Client: What is the target?

Consultant: It is a response regulator, or possibly one domain of it, a type of protein known from two-component signalling. The site in question is a largely helical surface with neighbouring loops, mixing hydrophobic and charged side chains.

Client: The target sequence is: MTYTMLIVDDSRVSRLMIRTLVATQRPHWHFLEASNTQEAIDHAIRESIQLAAMDLNTSSIDGFEAARQLHALQDDTKIVLLTANVEQSVRERAQHAQLHFIGKPVTEQTVADMLAIAEG

The starting design, a 72-residue minibinder, is: MVELFVRAFREFIKEGVTDPEEIREFAREFVREFIREYGLSREEAKEFLRQLLEINKGDKTLYELFEEFARE

Backbone model:
Amino acid sequence: MTYTMLIVDDSRVSRLMIRTLVATQRPHWHFLEASNTQEAIDHAIRESIQLAAMDLNTSSIDGFEAARQLHALQDDTKIVLLTANVEQSVRERAQHAQLHFIGKPVTEQTVADMLAIAEG
Amino acid sequence: MVELFVRAFREFIKEGVTDPEEIREFAREFVREFIREYGLSREEAKEFLRQLLEINKGDKTLYELFEEFARE
Repeated sequence: MTYTMLIVDDSRVSRLMIRTLVATQRPHWHFLEASNTQEAIDHAIRESIQLAAMDLNTSSIDGFEAARQLHALQDDTKIVLLTANVEQSVRERAQHAQLHFIGKPVTEQTVADMLAIAEG
Repeated sequence: MVELFVRAFREFIKEGVTDPEEIREFAREFVREFIREYGLSREEAKEFLRQLLEINKGDKTLYELFEEFARE
């Protein structure tokens, strides 16, 4: 079984950091990258995705809307929203949408949490 | 954290990037994002650049970036 992770973030340094950390722990996973919502959805049209890490708040990405669109295409995908904004209102919105929520910056612990979500 | 950024940078280089100016520009982008996104200190950014110099054995492009950053 091929495990594919989608990384959605408009910062290519951020995407490279996430990919590098996850690949260290899961070297056989396949990675897809998107710098905006449209690219993310284009990937979801073409490929089965098991885990998606999505930056929540940038000028190029509305993470809640991207998650909703991705689930309309693949409702089994585990989606993790990444944000520097950990305010309670954001937390509650993620819970209501049944999405996982992890704070930026991405660290080794962040990746451990993502992997537990993906494989749990 | 610096070790993690160095590893990510090394993976970028391994994908076939050989143009010294592209390497320098990506390293600059790395330092900028490093400070902005991760809130790391100027000293930690200097340590990142110093470790890149060790990996590239004194690559002039990276050395010039380190000196430029150290002046700021």

How do they fit together?

Consultant: The starting design has no reliably predicted position on the target. Every structure here is computed, and so is every verdict on whether a mutation helps binding, harms it or leaves it alone; nothing is measured. Each variant is compared with the template, meaning the best design up to that point.

Client: What happens with Ala8Gly, Gly16Asn and Val17Met in the binder?

Consultant: The variant comes out ahead in the prediction and becomes the template. The binder now has a defined position. Gly8, in its first helix, lies lightly against target Leu16 and Thr20, its loop residue Met17 grazes target Arg12, and Asn16 makes no lasting contact. Removing a methyl group at position 8 may let the helices approach more closely, but the three mutations share the credit.

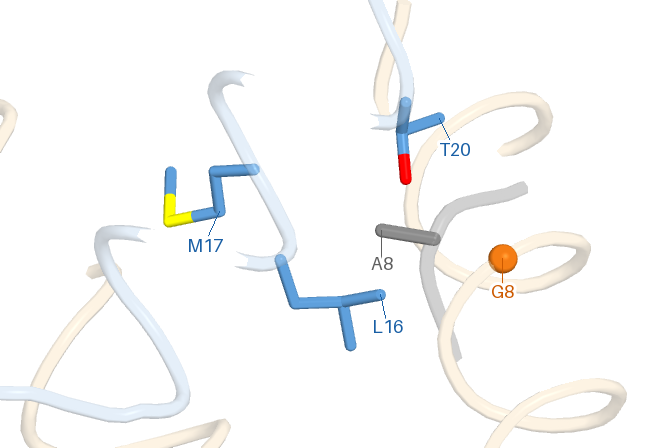
Ala8Gly beside target Leu16, Met17 and Thr20, with the old side chain gray, the new one orange and target residues blue. Throughout, dashed lines are the polar contacts of just the one model drawn; the discussion ignores those that don't recur across predictions.

Client: How does Gly8Trp fare?

Consultant: It comes out behind in the prediction. Glycine sits close to target Leu16 and Thr20, whereas with tryptophan the binder can no longer be placed reliably. There is probably too little room for a bulky indole ring.

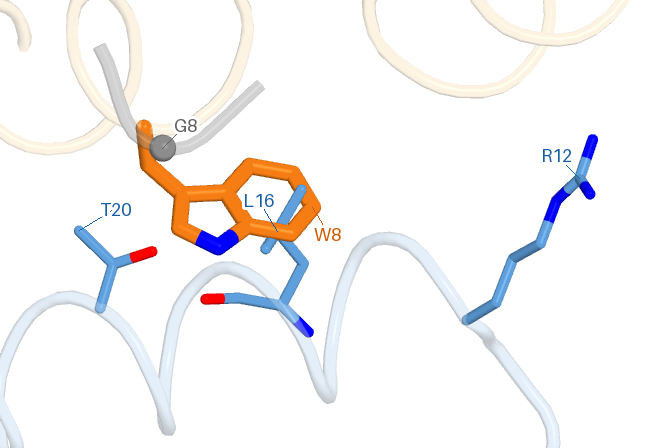
Gly8Trp, laid onto the template's pose, with target Arg12, Leu16 and Thr20.

Client: What about Leu4Met?

Consultant: The prediction puts it about level, so the template stays. Leucine, in the first helix, rests against target Thr20 and Thr24. Methionine keeps those contacts and also reaches target Leu21, without a clear benefit. Either hydrophobic side chain seems to serve.

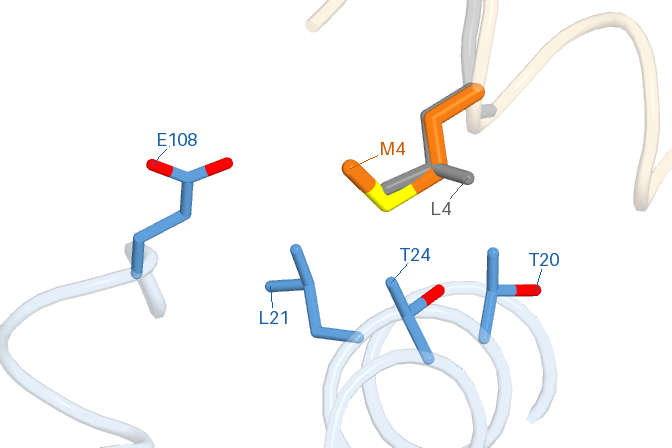
Leu4Met with target Thr20, Leu21, Thr24 and Glu108.

Client: And Phe5Leu, Phe12Glu and Phe26Met together?

Consultant: They come out behind in the prediction, with no dependable placement. In the template, binder Phe5 covers target Met17, Thr20 and Leu21, Phe12 meets target Leu16, and Phe26, in the second helix, lies across target Arg12, Val13 and Leu16. Putting a charge against a leucine is plausibly costly, but this variant cannot separate the three mutations.

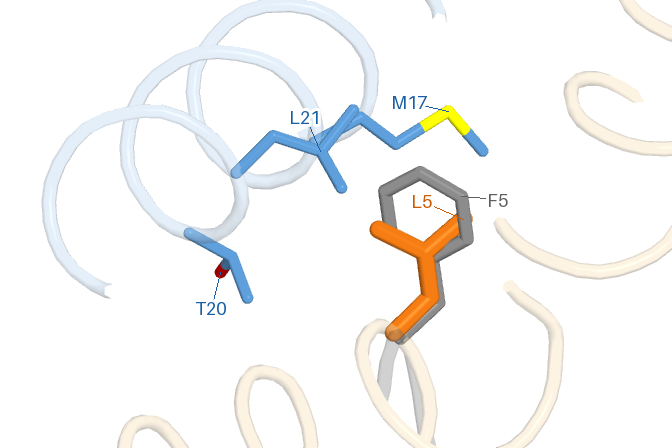
Phe5Leu with target Met17, Thr20 and Leu21.

Client: What does Leu4Ile with Phe5Leu do?

Consultant: This pair comes out ahead in the prediction and is carried forward. Leu5 keeps the phenylalanine's contacts with target Met17, Thr20 and Leu21, so a ring seems unnecessary there. Ile4 trades firm contact with target Thr20 and Thr24 for a light touch on those residues, Leu21 and Glu108, while binder Met1 settles against target Leu21. The end of the helix may fit better, though neither mutation is isolated. The result also points to Phe12Glu or Phe26Met as the trouble in the previous variant.

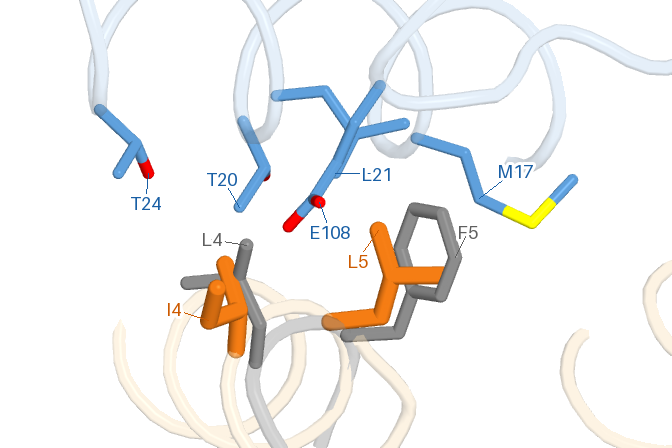
Phe5Leu and Leu4Ile with target Met17, Thr20, Leu21, Thr24 and Glu108.

Client: How about Tyr38Leu?

Consultant: In the prediction it comes out far behind. The tyrosine, in the second helix, nestles against target Met17 and Pro105 and hydrogen-bonds to the backbone of target Val106. Leucine is shorter, has no polar group on its side chain and only brushes Pro105 and Val106. Binder Glu37 also loses target Met17, although Ile4 moves closer to target Thr24. This spot appears to favor tyrosine's combination of a flat ring and a hydroxyl.

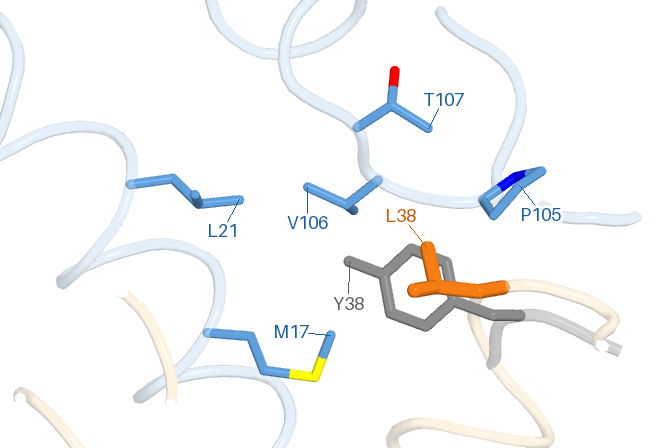
Tyr38Leu with target Met17, Leu21, Pro105, Val106 and Thr107.

Client: What of Phe26Arg, Glu37Tyr and Tyr38Phe?

Consultant: That variant comes out far behind in the prediction, and its position becomes uncertain. Phe26Arg puts a positive charge where a ring lay against target Arg12, Val13 and Leu16. Glu37Tyr removes the acid that forms a salt bridge with target Lys104, and Tyr38Phe removes the hydroxyl available to the target's Val106 backbone. Any of them could contribute.

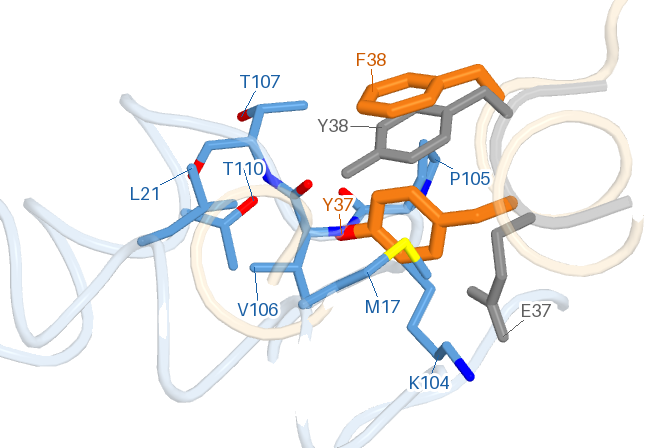
Tyr38Phe and Glu37Tyr, laid onto the template's pose, with target Met17, Lys104, Pro105 and Val106.

Client: Where do Leu5Met, Phe26Leu and Glu29Gln land?

Consultant: They come out far behind the template in the prediction. The binder shifts, with Met5 holding only target Met17 and Leu26 just skimming target Arg12. Gln29 makes a hydrogen bond to Arg12, where glutamate had a salt bridge and also touched target Val13. Binder Phe12 loses target Leu16 and Glu37 loses target Met17. Binder Met1 moves from target Leu21 to Met17, and Ile4 presses against target Thr20 and Leu21, but this apparently does not compensate.

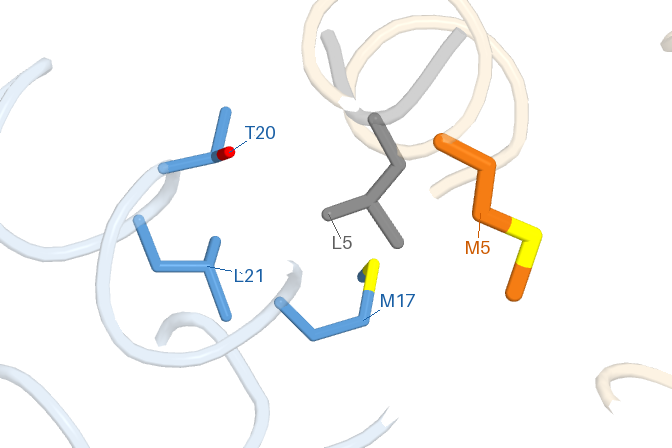
Leu5Met with target Met17, Thr20 and Leu21.

Client: And Leu5Val with Glu33Ile?

Consultant: The pair comes out far behind in the prediction. The shorter valine retains target Met17 but loses Thr20 and Leu21, while Ile33, in the second helix, touches target Val13 as glutamate did. Binder Phe9 gains contact with target Val13 and Leu16, and Ile4 with target Thr24, but Glu37 slips off target Met17. Poor reach at position 5 is a reasonable suspect, though Glu33Ile may matter too.

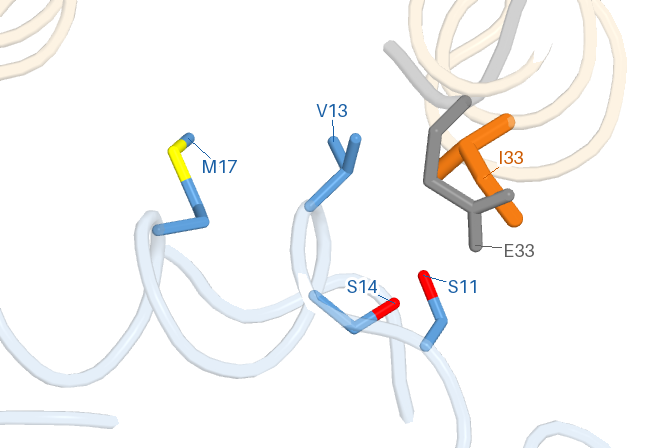
Glu33Ile with target Ser11, Val13, Ser14 and Met17.

Client: What follows from Phe9Tyr, Glu22Gln and Glu33Ile?

Consultant: The prediction has this variant coming out far behind, with no settled position. In the template, binder Phe9 only grazes target Leu16 and Glu22 only grazes target Arg12. An added hydroxyl beside a leucine, or a lost negative charge near an arginine, could be unfavorable. Glu33Ile is common to this variant and the previous one, which casts suspicion on it without isolating it.

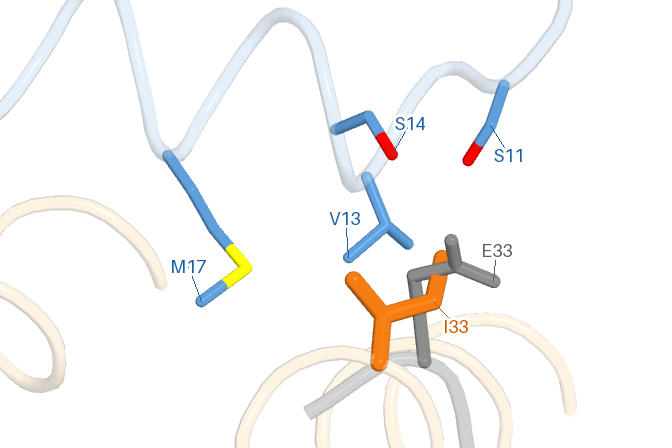
Glu33Ile with target Ser11, Val13, Ser14 and Met17.

Client: What about Glu72Gln?

Consultant: It comes out ahead in the prediction and joins the template. This is the binder's C-terminal residue, and neither side chain stays in contact with the target. The mutation removes a negative charge, and binder Ile4 now rests against target Thr24, but the contacts do not explain how the gain arises.

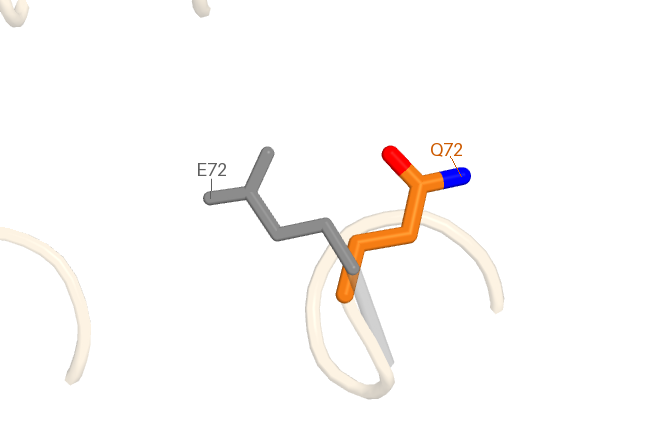
Glu72Gln, with no target residue close enough to be drawn.

Client: How do Ile23Met and Glu67Lys compare?

Consultant: Together they come out behind in the prediction. These positions, in the second and fourth helices, are off the interface before and after. The binder's own packing or charge balance may be affected, but the contacts give no answer.

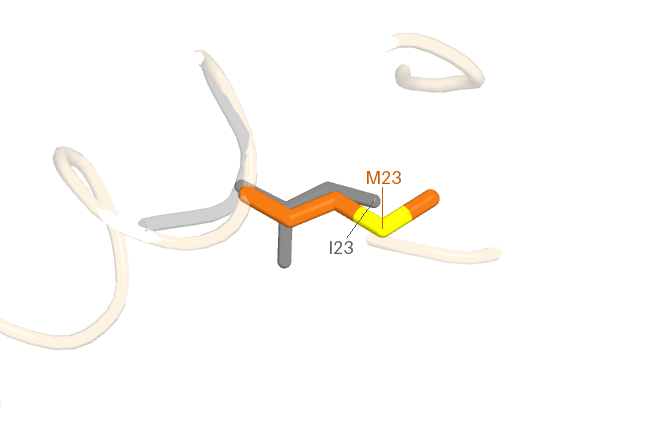
Ile23Met, with no target residue close enough to be drawn.

Client: And Val6Ile with Thr18Ser?

Consultant: This variant comes out behind in the prediction. Neither position 6, in the first helix, nor position 18, in a loop, engages the target. Binder Met1 gains contact with target Thr107 and Glu108, and Phe34 with target Met17, so extra contacts alone do not ensure a better prediction. They leave the decline unexplained.

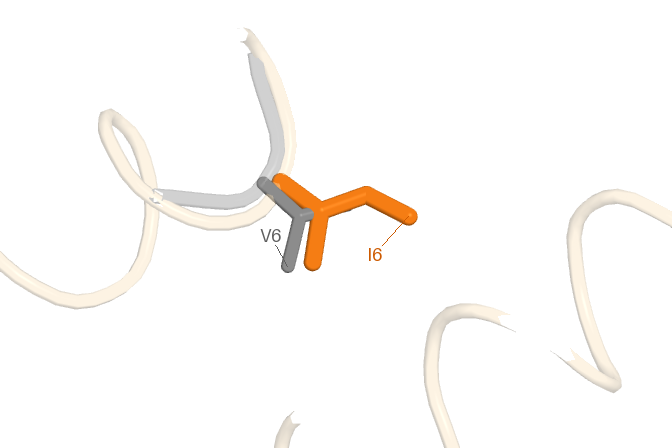
Val6Ile, with no target residue close enough to be drawn.

Client: What if Thr18Ser is paired with Val31Ala?

Consultant: Then it comes out far behind in the prediction. Again, neither position engages the target. The larger drop hints at Val31Ala, which might leave a gap in the packing that supports the second helix, but that is an inference.

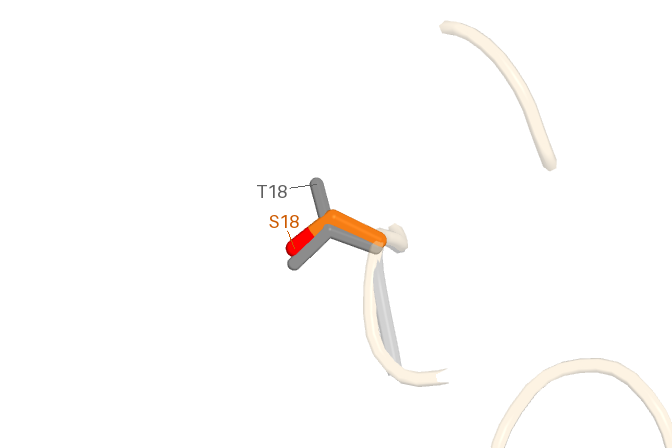
Thr18Ser, with no target residue close enough to be drawn.

Client: How about Ile23Met, Asp59Asn and Glu67Lys?

Consultant: The trio comes out behind in the prediction, as Ile23Met and Glu67Lys did as a pair. Adding Asp59Asn, in a loop, brings no rescue. All three lack stable target contacts, so the interface offers no explanation.

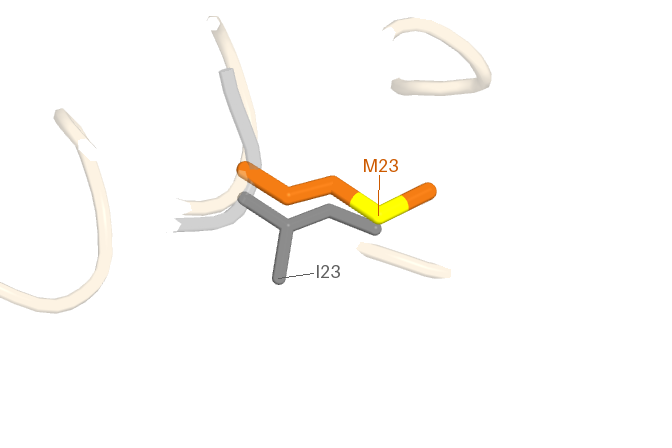
Ile23Met, with no target residue close enough to be drawn.

Client: What does Glu37Arg do?

Consultant: It comes out behind in the prediction. Glutamate leans on target Met17 and pairs with target Lys104. Arginine instead forms salt bridges with target Asp9 and Asp55 and both touches and hydrogen-bonds to target Ser14, while binder Phe30 and Phe34 reach target Met17. However, its positive charge sits near Lys104. That repulsion, with the loss of the original pairing, may outweigh the new interactions.

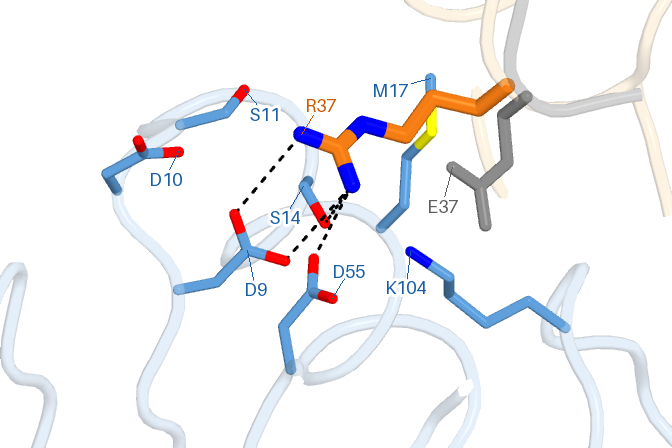
Glu37Arg with target Asp9, Ser14, Met17, Asp55 and Lys104.

Client: And the binder mutations Met17Ile, Glu33Gln and Tyr38Asn?

Consultant: In the prediction, they come out far behind. Ile17 loses methionine's faint contact with target Arg12. Gln33 keeps target Val13 and adds target Met17 and a hydrogen bond to target Ser14; binder Glu37 also bonds to Ser14 but leaves Met17. Asn38 retains only target Pro105, giving up Met17 and the Val106 backbone bond. Given the Tyr38Leu result, losing tyrosine is a likely contributor.

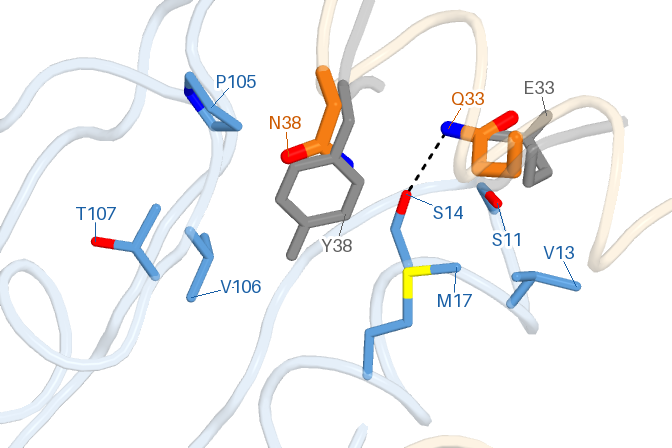
Glu33Gln and Tyr38Asn with target Val13, Ser14, Met17, Pro105 and Val106.

Client: What about Gly8Glu, Glu33Asp and Tyr38Glu?

Consultant: The variant comes out far behind in the prediction and cannot be positioned with confidence. It puts a charged side chain into the seemingly tight space by target Leu16 and Thr20, shortens the one touching target Val13, and replaces the ring against target Met17 and Pro105 with an acid. Each could hurt, and their shares are unknown.

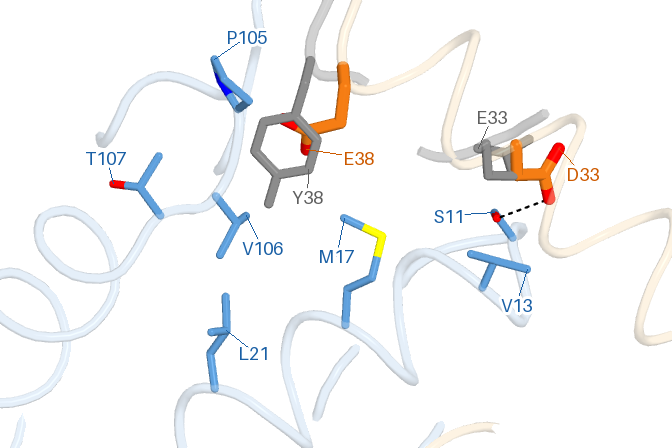
Tyr38Glu and Glu33Asp with target Val13, Met17, Pro105 and Val106.

Client: Which design is best overall?

Consultant: The template carrying Leu4Ile, Phe5Leu, Ala8Gly, Gly16Asn, Val17Met and Glu72Gln. It comes out far ahead of the start in the prediction, with a confidently modelled interface.

Its sequence is: MVEILVRGFREFIKENMTDPEEIREFAREFVREFIREYGLSREEAKEFLRQLLEINKGDKTLYELFEEFARQ

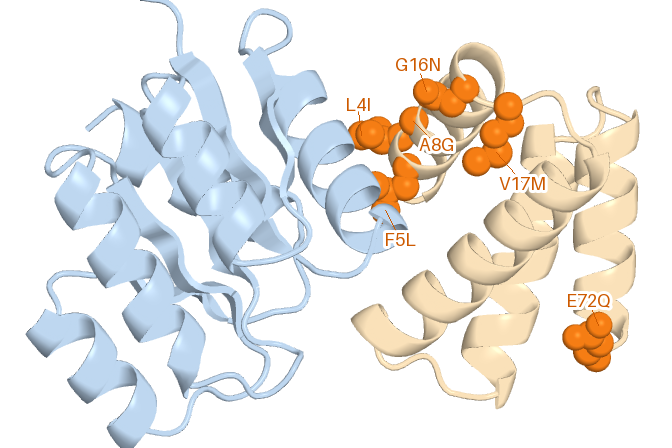
The whole final complex, with the target pale blue, the binder pale orange and the side chains that differ from the start as orange spheres.

Client: So what does this target want from a binder?

Consultant: The predictions favor hydrophobic cover from the binder's first two helices. Met1, Ile4 and Leu5 lie along target Met17, Thr20, Leu21 and Thr24, with leucine or phenylalanine spanning the patch at position 5. Phe12 and Phe26 cover target Leu16, and Phe26 extends to Arg12 and Val13. Position 8 appears to need very little bulk.

They also favor Tyr38 against target Met17 and Pro105, bonded to the Val106 backbone, along with Glu29 paired with target Arg12, Glu37 paired with target Lys104, and Glu33 beside target Val13. The support for positions 12, 26, 29 and 33 comes from contacts and combined mutations, so it is less direct.

The predictions argue against a large residue at position 8, a positive charge at 37 and replacing Tyr38. They also suggest avoiding charges on the hydrophobic patch and taking care away from the interface, where even conservative mutations can lower predicted binding.